# Editing a nanobody against an ABM domain-containing protein

The target is an ABM domain-containing protein from Actinomycetes.

Target sequence: MIARSWRAVATPAGSDRYGEHFRTSVLTDLRTTPGFRRAYLMLSPEGDEVRIHVLTLWESMDAIAGFAGATPNRAVVEPEARAALLRFDETVHHSEATEFSA

Starting nanobody, numbered sequentially rather than by an antibody scheme: QVQLQESGGGLVQAGGSLTLSCAVSGLTSKVNSMGWFRQAPGKEREFVAAISSTDGSTYYTDSVKGRFTISRDNAKNTVFLQMNSLKPEDTAVYYCAARWSSSVRRFRNPEYINYWGQGTQVTVSS

This is the structural model for those sequences.
Amino acid sequence: MIARSWRAVATPAGSDRYGEHFRTSVLTDLRTTPGFRRAYLMLSPEGDEVRIHVLTLWESMDAIAGFAGATPNRAVVEPEARAALLRFDETVHHSEATEFSA
Amino acid sequence: QVQLQESGGGLVQAGGSLTLSCAVSGLTSKVNSMGWFRQAPGKEREFVAAISSTDGSTYYTDSVKGRFTISRDNAKNTVFLQMNSLKPEDTAVYYCAARWSSSVRRFRNPEYINYWGQGTQVTVSS
């Protein structure tokens, strides 16, 4: 299983807008991509900013390319997301992942 | 490997019609949405239309709504673009495109496209 990790920073209002963008656009594309398993949208308030971490779990790198296109390590940040963010990572990190549960 | 092969391009007078087709071969299970882009000389490649393999939903760029219709065959191995009321501004190389995802909304951004065809020329004379 592959973990795909991406980080960004927003104002509190920006993080609300990003969350809406995620639920209405990103999540739909994730759910319609074969091999998608799970997503976590993690928000960490820090002073006047919110740190955003999107973690998605996938069956394979092929499945990730089905979502992200031919260059899966490059972040493709849609204009709506760019407008909501102060800054964001331009690259995406992938790790081999083994899941454990209670 | 997925291969996309366009056909049906050519020369047509303004107001005329053409039908483009795109045949999918190879690992067709990796194709869950298909569509068309076009590129006029000196311009960026632009989205035209897309169709989902799973629910048949379609999405069109504004300039072609009401004139162009995207459809697919029952075997889901061929997509068609029926182009009516053609204008000189429709002159371009038309590219078939495909995604592993069945969502048609993100088809607009060429960076999300997984597979491209070779292109077919459409020329609309006045």

All structures and binding outcomes here are computed predictions, and none has been measured.

## p.Asn109Val

Problem: Does p.Asn109Val weaken predicted binding relative to the starting design, which is the first baseline?

Solution: No, predicted binding looks unaffected. Asn109, in the binder's CDR3 loop, only grazes target Val76, and valine does the same. Binder Arg106 loses its packing against target Val26, at no apparent cost. Position 109 seems too peripheral for a nonpolar side chain to help, and the baseline stays.

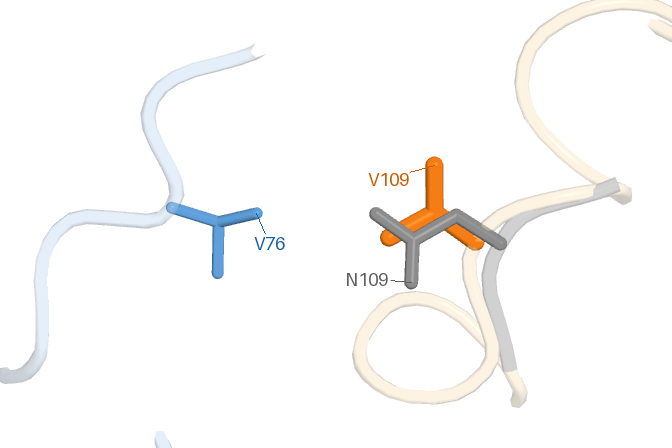
The p.Asn109Val edit beside target Val76, with the old side chain in gray, the new one in orange and the target in blue. Here and below, any dashes link polar atoms that lie close in one sampled model; some don't hold up in repeat predictions, and the text doesn't count them.

## p.Tyr112Asn

Problem: Where does the p.Tyr112Asn variant land relative to the baseline?

Solution: Far below it in predicted binding. The ring of Tyr112, in CDR3, rests against target Ala68 and Val76. With asparagine, no reliable bound arrangement emerges. A short polar amide is probably a poor cover for this nonpolar patch, and tyrosine stays.

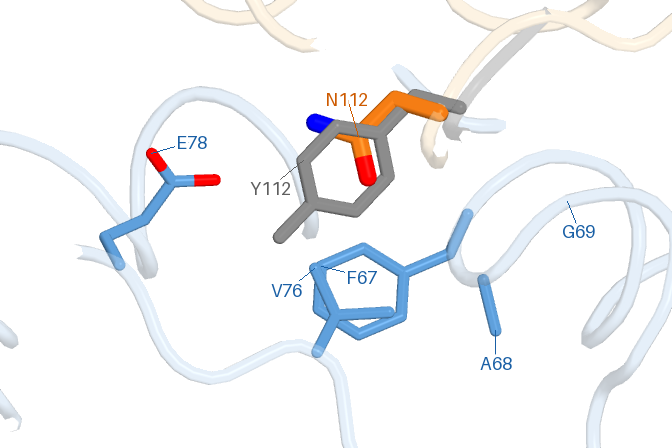
The p.Tyr112Asn edit with target Phe67, Ala68, Gly69, Val76 and Glu78.

## p.Arg105Ser

Problem: Is the p.Arg105Ser variant predicted to bind less or more avidly than the baseline?

Solution: Less avidly. Arg105, in CDR3, hydrogen-bonds to the backbone of target Thr24, while serine makes no lasting contact. Packing also disappears between binder Arg106 and target Val26, and between binder Glu111 and target Val76. Serine is presumably too short to reach the target, and the edit is dropped.

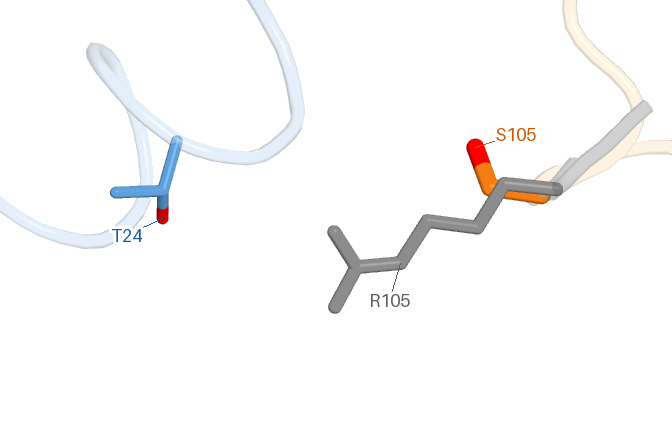
The p.Arg105Ser edit near target Thr24.

## p.Ser101Ala

Problem: How does predicted binding shift, if at all, with the p.Ser101Ala variant?

Solution: It shifts upward, and this variant becomes the baseline. Ser101, in CDR3, hydrogen-bonds to target Asp29, Thr32 and Thr33 and packs against Thr33. Alanine instead packs against Asp29.

Other binder residues adjust. Lys30 trades its salt bridge with target Asp62 for packing on Pro34, Asn32 gains a hydrogen bond to the target's Thr32 backbone, and Trp100 gains contact with target Thr33. Ser102 loses a backbone-to-backbone bond with target Thr32, and Ser103 loses a hydrogen bond to target Asp29. Burying a hydroxyl means stripping away its water, so a methyl group may seat the loop more cheaply despite the lost bonds.

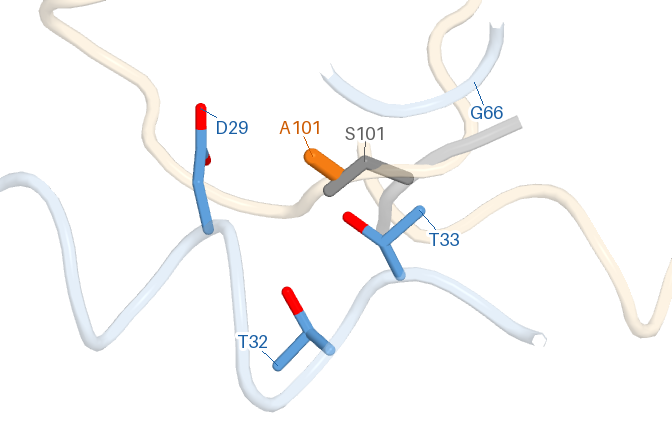
The p.Ser101Ala edit with target Asp29, Thr32, Thr33 and Gly66.

## p.Asn32Lys

Problem: Classify the effect of p.Asn32Lys on predicted binding as increased, decreased or unchanged.

Solution: Decreased. Asn32, in CDR1, hydrogen-bonds to the backbone of target Thr32, which lysine only brushes. Binder Lys30 loses contact with target Pro34, and binder Trp100 with Thr33 and Pro34. A salt bridge forms between binder Arg105 and target Glu80 but does not compensate. The longer, charged side chain may disturb the fit along this target loop, and asparagine stays.

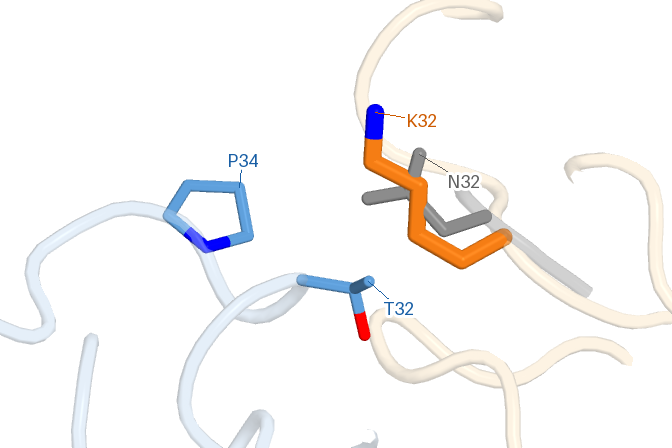
The p.Asn32Lys edit beside target Thr32 and Pro34.

## p.Trp100Phe

Problem: Does p.Trp100Phe weaken predicted binding?

Solution: Yes, it does. Trp100, in CDR3, spans target loop residues Thr33 and Pro34 and helix residues Asp62, Ala63 and Gly66. Phenylalanine keeps only the Gly66 contact. Binder Lys30 also leaves target Pro34, although binder Arg105 pairs with target Glu80. Aromatic character alone does not appear to suffice here, and the baseline is unchanged.

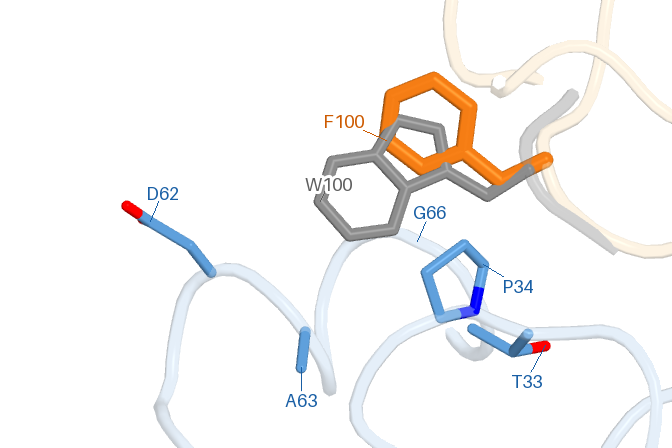
The p.Trp100Phe edit among target Thr33, Pro34, Asp62, Ala63 and Gly66.

## p.Tyr112Phe

Problem: Where does the p.Tyr112Phe variant land relative to the baseline?

Solution: Above it in predicted binding, so the edit is carried forward with Ala101. In the baseline, binder Tyr112 packs against target Ala68 and Val76 and hydrogen-bonds to the Val76 backbone. Phenylalanine keeps the packing and gives up the bond. Together with the asparagine variant, this suggests that the ring is what matters, and that the hydroxyl costs more to accommodate than it returns.

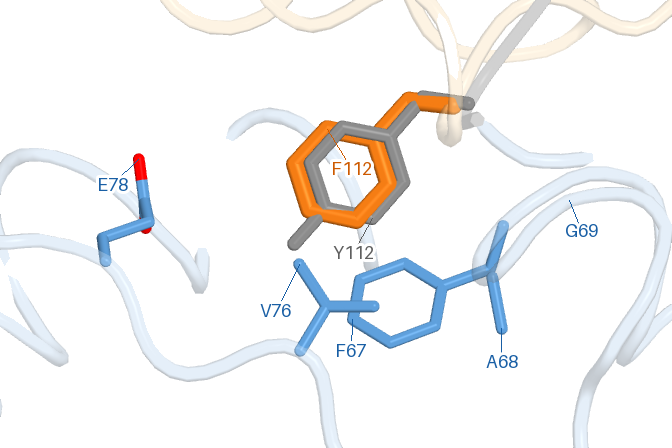
The p.Tyr112Phe edit with target Phe67, Ala68, Gly69, Val76 and Glu78.

## p.Ser103Gly

Problem: Is the p.Ser103Gly variant expected to bind less or more avidly than the baseline?

Solution: More avidly, and Gly103 joins Ala101 and Phe112 in the baseline. Serine and glycine at this CDR3 position both hydrogen-bond to target Asp29 through their backbone, so the contacts do not explain the gain. Glycine takes less room and allows a wider range of backbone angles, which may ease the loop against the target helix.

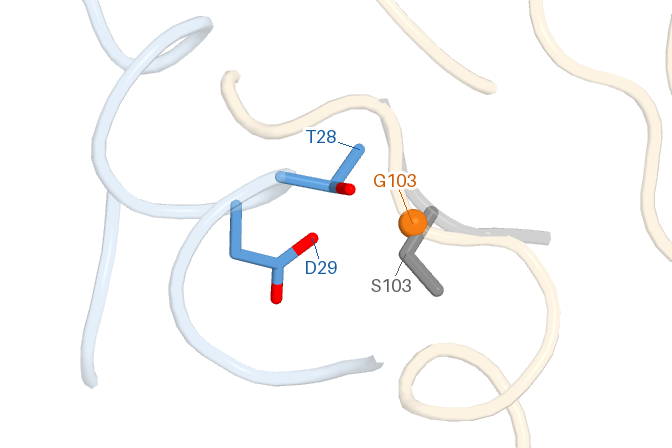
The p.Ser103Gly edit beside target Thr28 and Asp29.

## p.Trp100Gln

Problem: How does predicted binding shift, if at all, with the p.Trp100Gln variant?

Solution: It doesn't shift appreciably, and tryptophan stays. Glutamine packs only against target Gly66, giving up tryptophan's contacts with Thr33, Pro34, Asp62 and Ala63. Binder Lys30 again leaves target Pro34. Phenylalanine suffers the same losses and fares worse, albeit on an earlier baseline, so contacts alone cannot account for the tolerance of glutamine.

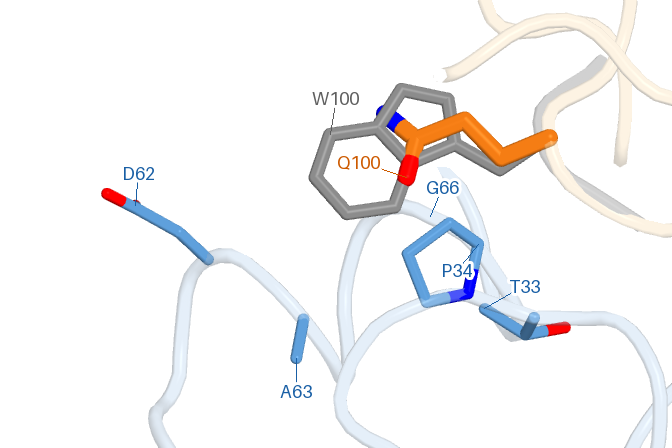
The p.Trp100Gln edit among target Thr33, Pro34, Asp62, Ala63 and Gly66.

## p.Ser102Leu

Problem: Classify the effect of p.Ser102Leu on predicted binding as increased, decreased or unchanged.

Solution: Greatly decreased. Ser102, in CDR3, sits against target Thr32 and hydrogen-bonds to it through both backbone and side chain. With leucine, the complex cannot be modelled with confidence. Leucine has no hydroxyl and is probably too bulky for so close an approach, so the edit is discarded.

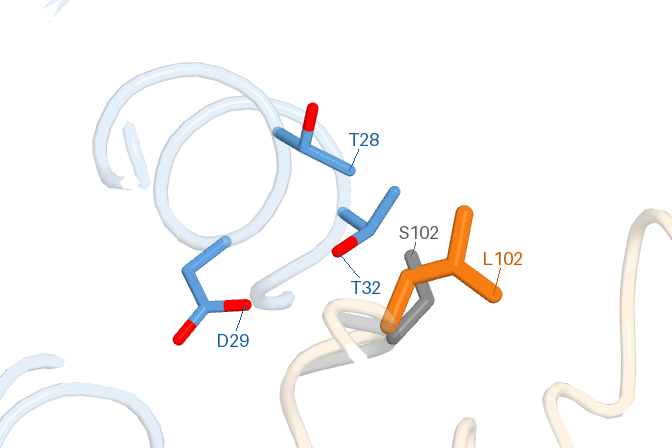
The p.Ser102Leu edit with target Thr28, Asp29 and Thr32.

## p.Ser102Thr

Problem: Does p.Ser102Thr weaken predicted binding?

Solution: Yes, severely. Threonine keeps serine's side-chain hydrogen bond and packing with target Thr32 but loses the backbone bond. Binder Lys30, Asn32 and Trp100 also lose their contacts with target Pro34, Thr32 and Thr33, respectively. Since the hydroxyl survives, the likely problem is space: even one added methyl group seems to disturb the neighboring contacts. Serine stays.

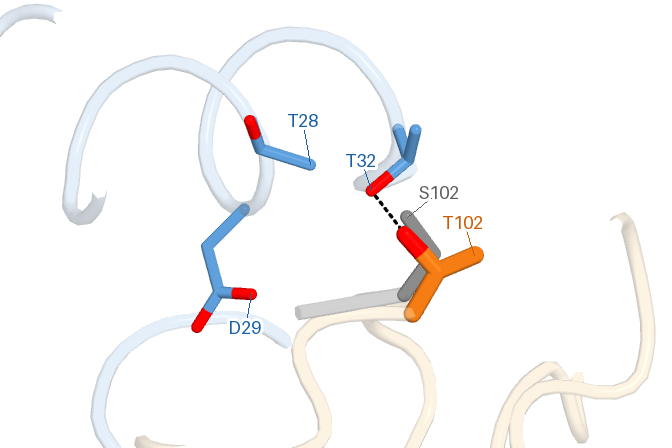
The p.Ser102Thr edit with target Thr28, Asp29 and Thr32.

## p.Gly103Leu

Problem: Where does the p.Gly103Leu variant land relative to the baseline?

Solution: Far below it in predicted binding. Leucine keeps glycine's backbone hydrogen bond to target Asp29 and adds packing against Ser25, while binder Glu111 loses contact with target Val76. Glycine outperforms both serine and leucine, which suggests that a side chain here strains or crowds the loop even when it adds a contact. The baseline keeps glycine.

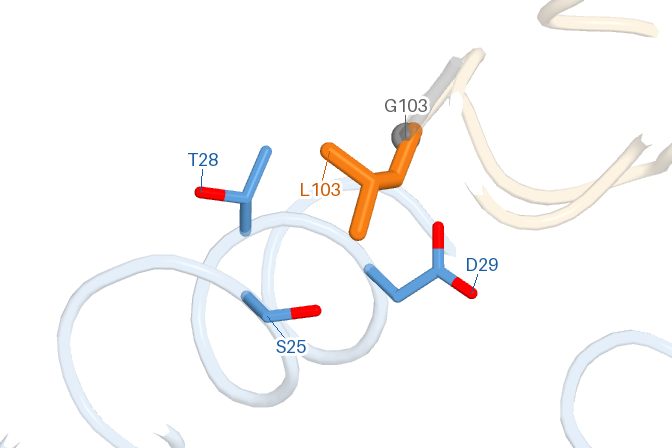
The p.Gly103Leu edit with target Ser25, Thr28 and Asp29.

## p.Arg108Leu

Problem: Is the p.Arg108Leu variant predicted to bind less or more avidly than the baseline?

Solution: Much less avidly. Arg108, in CDR3, forms a salt bridge with target Glu80, whereas leucine finds no stable partner. Binder Lys30 also loses its packing on target Pro34. This acidic part of the target appears to call for a long, positively charged side chain, and arginine is retained.

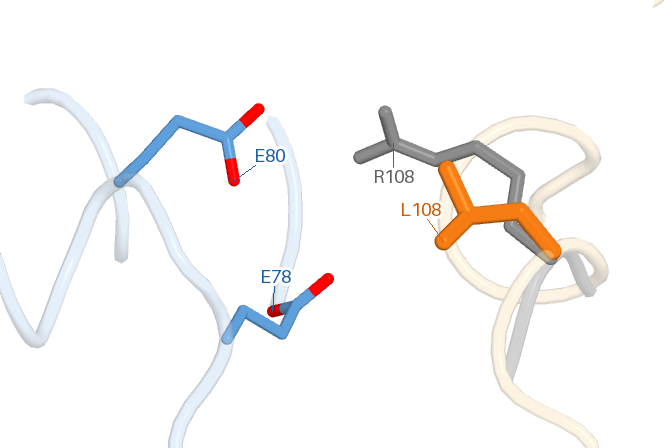
The p.Arg108Leu edit near target Glu78 and Glu80.

## p.Arg106Ile

Problem: How does predicted binding shift, if at all, with the p.Arg106Ile variant?

Solution: It shifts sharply downward. Arg106, in CDR3, packs against target Val26, Asp29 and Glu78 and forms salt bridges with Asp29 and Glu78. The isoleucine variant yields no dependable binding pose. A short, branched hydrocarbon cannot link these carboxylates and may leave them without a countercharge, so arginine stays.

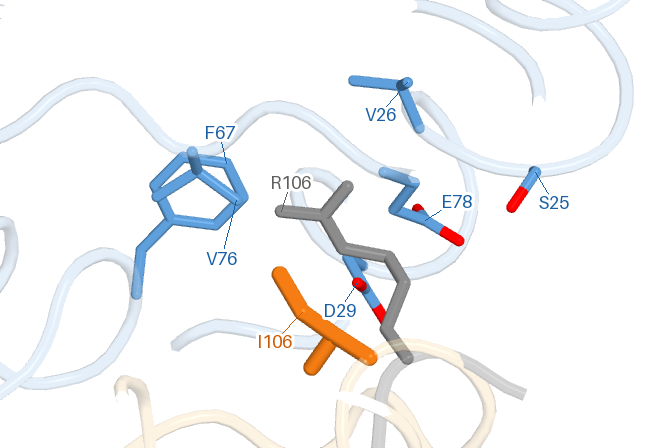
The p.Arg106Ile edit with target Ser25, Val26, Asp29, Phe67, Val76 and Glu78.

## p.Asn32Lys with Phe112 and Gly103 in place

Problem: Classify the effect of p.Asn32Lys on predicted binding, on the current baseline, as increased, decreased or unchanged.

Solution: Greatly decreased. Lysine again gives up asparagine's hydrogen bond to the target's Thr32 backbone, and only skims Thr32 and Pro34. As before, binder Lys30 loses target Pro34, and binder Trp100 loses Thr33 and Pro34. The repeated pattern supports the inference that a compact amide suits this spot, and the edit is again dropped.

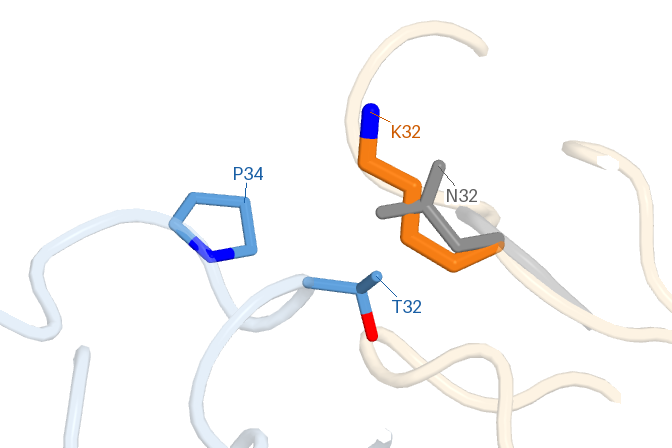
The p.Asn32Lys edit beside target Thr32 and Pro34.

## p.Lys30Trp

Problem: Does p.Lys30Trp weaken predicted binding?

Solution: Yes, by a wide margin. Lys30, in CDR1, packs against target Pro34, and with tryptophan no trustworthy complex is predicted. Aromatic rings often stack well on proline, but binder Trp100 already lies against Pro34, and another rigid indole may not fit. Lysine stays.

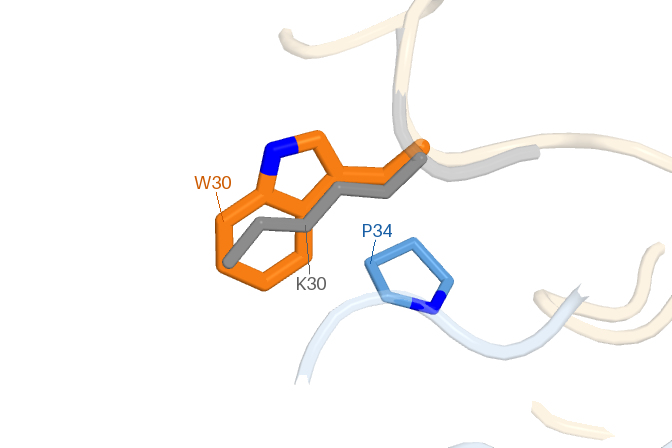
The p.Lys30Trp edit near target Pro34, with the variant overlaid on the baseline's pose.

## p.Trp100Gly

Problem: Where does the p.Trp100Gly variant land relative to the baseline?

Solution: Below it in predicted binding. Tryptophan's broad packing gives way to glancing contact with target Thr32, Thr33, Pro34 and Gly66. Binder Ala101 gains a backbone-to-backbone hydrogen bond with target Gly66, but binder Asn114 loses its bond to that backbone, and binder Lys30 leaves target Pro34. Given the glutamine result, lost packing is probably not the whole cause, and glycine may also loosen the loop here. The baseline stands.

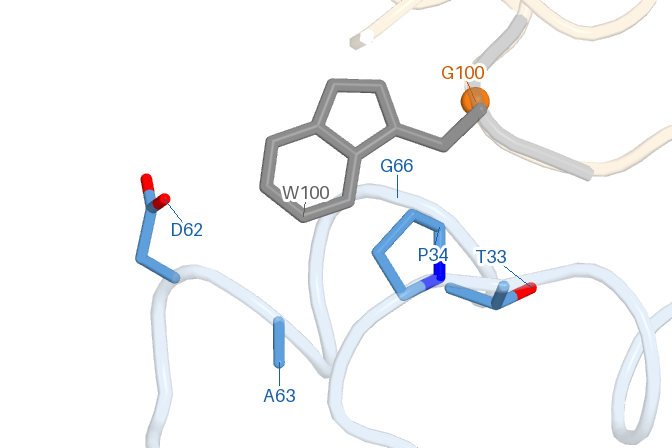
The p.Trp100Gly edit among target Thr33, Pro34, Asp62, Ala63 and Gly66.

## p.Asn114Gln

Problem: Is the p.Asn114Gln variant expected to bind less or more avidly than the baseline?

Solution: Much less avidly. Asn114, in CDR3, hydrogen-bonds to the backbone of target Ala65 and Gly66 and packs against Gly66, and glutamine does the same. Elsewhere, binder Trp100 loses target Ala63, and binder Glu111 loses target Val76. These changes hardly explain so large a drop, though the extra methylene may nudge the loop out of place. Asparagine stays.

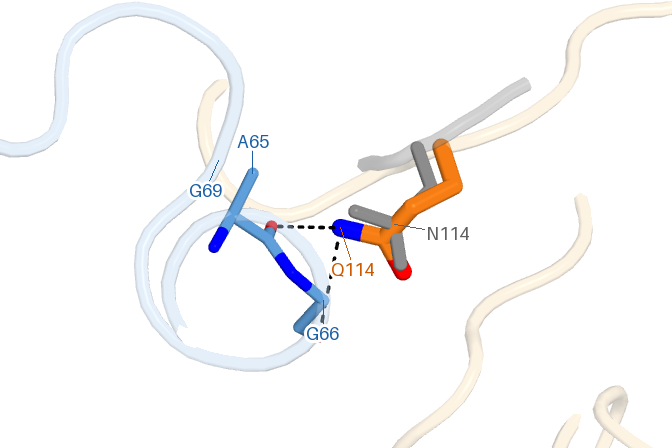
The p.Asn114Gln edit with target Ala65, Gly66 and Gly69.

## The final design

The best design carries p.Ser101Ala/p.Ser103Gly/p.Tyr112Phe. It is predicted to bind far better than the starting nanobody, and its interface is modelled with confidence.

Final sequence: QVQLQESGGGLVQAGGSLTLSCAVSGLTSKVNSMGWFRQAPGKEREFVAAISSTDGSTYYTDSVKGRFTISRDNAKNTVFLQMNSLKPEDTAVYYCAARWASGVRRFRNPEFINYWGQGTQVTVSS

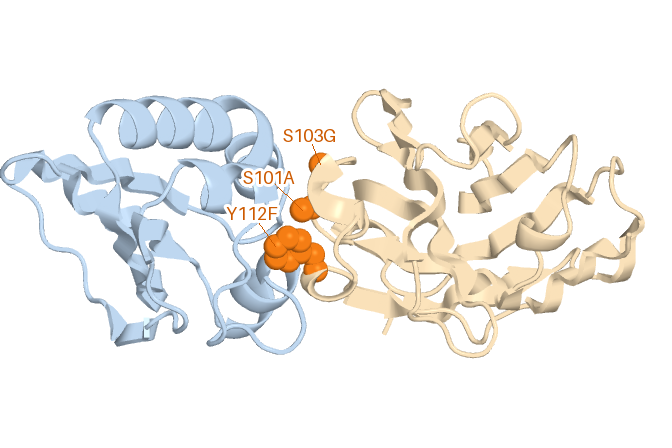
The whole final complex, with the target in pale blue, the binder in pale orange and the side chains that differ from the start as orange spheres.

## What this target wants from a binder

The predictions favor an interface carried mainly by CDR3, with long, positive side chains facing the target's acidic residues. Binder Arg106 links target Asp29 and Glu78, while binder Arg105 and Arg108 pair with target Glu80. Shorter, uncharged replacements are disfavored at each of these positions. Binder Arg99 also pairs with target Asp29, and binder Glu111 with target Arg74, though neither is tested.

Against the target helix bearing Asp29 and Thr32, the predictions favor small binder residues: alanine at 101, serine at 102 and glycine at 103. Added bulk at 102 or 103 is best avoided, even a single methyl group at 102.

The nonpolar patch at target Ala68 and Val76 favors an aromatic ring at binder position 112, preferably without a hydroxyl. At binder position 100, tryptophan packs most broadly and glutamine fares about as well, while phenylalanine and glycine are disfavored.

Finally, the predictions favor keeping binder Asn32 and Asn114, whose short amides meet the target's backbone, and binder Lys30 against target Pro34. The larger side chains tried at these positions all lower predicted binding.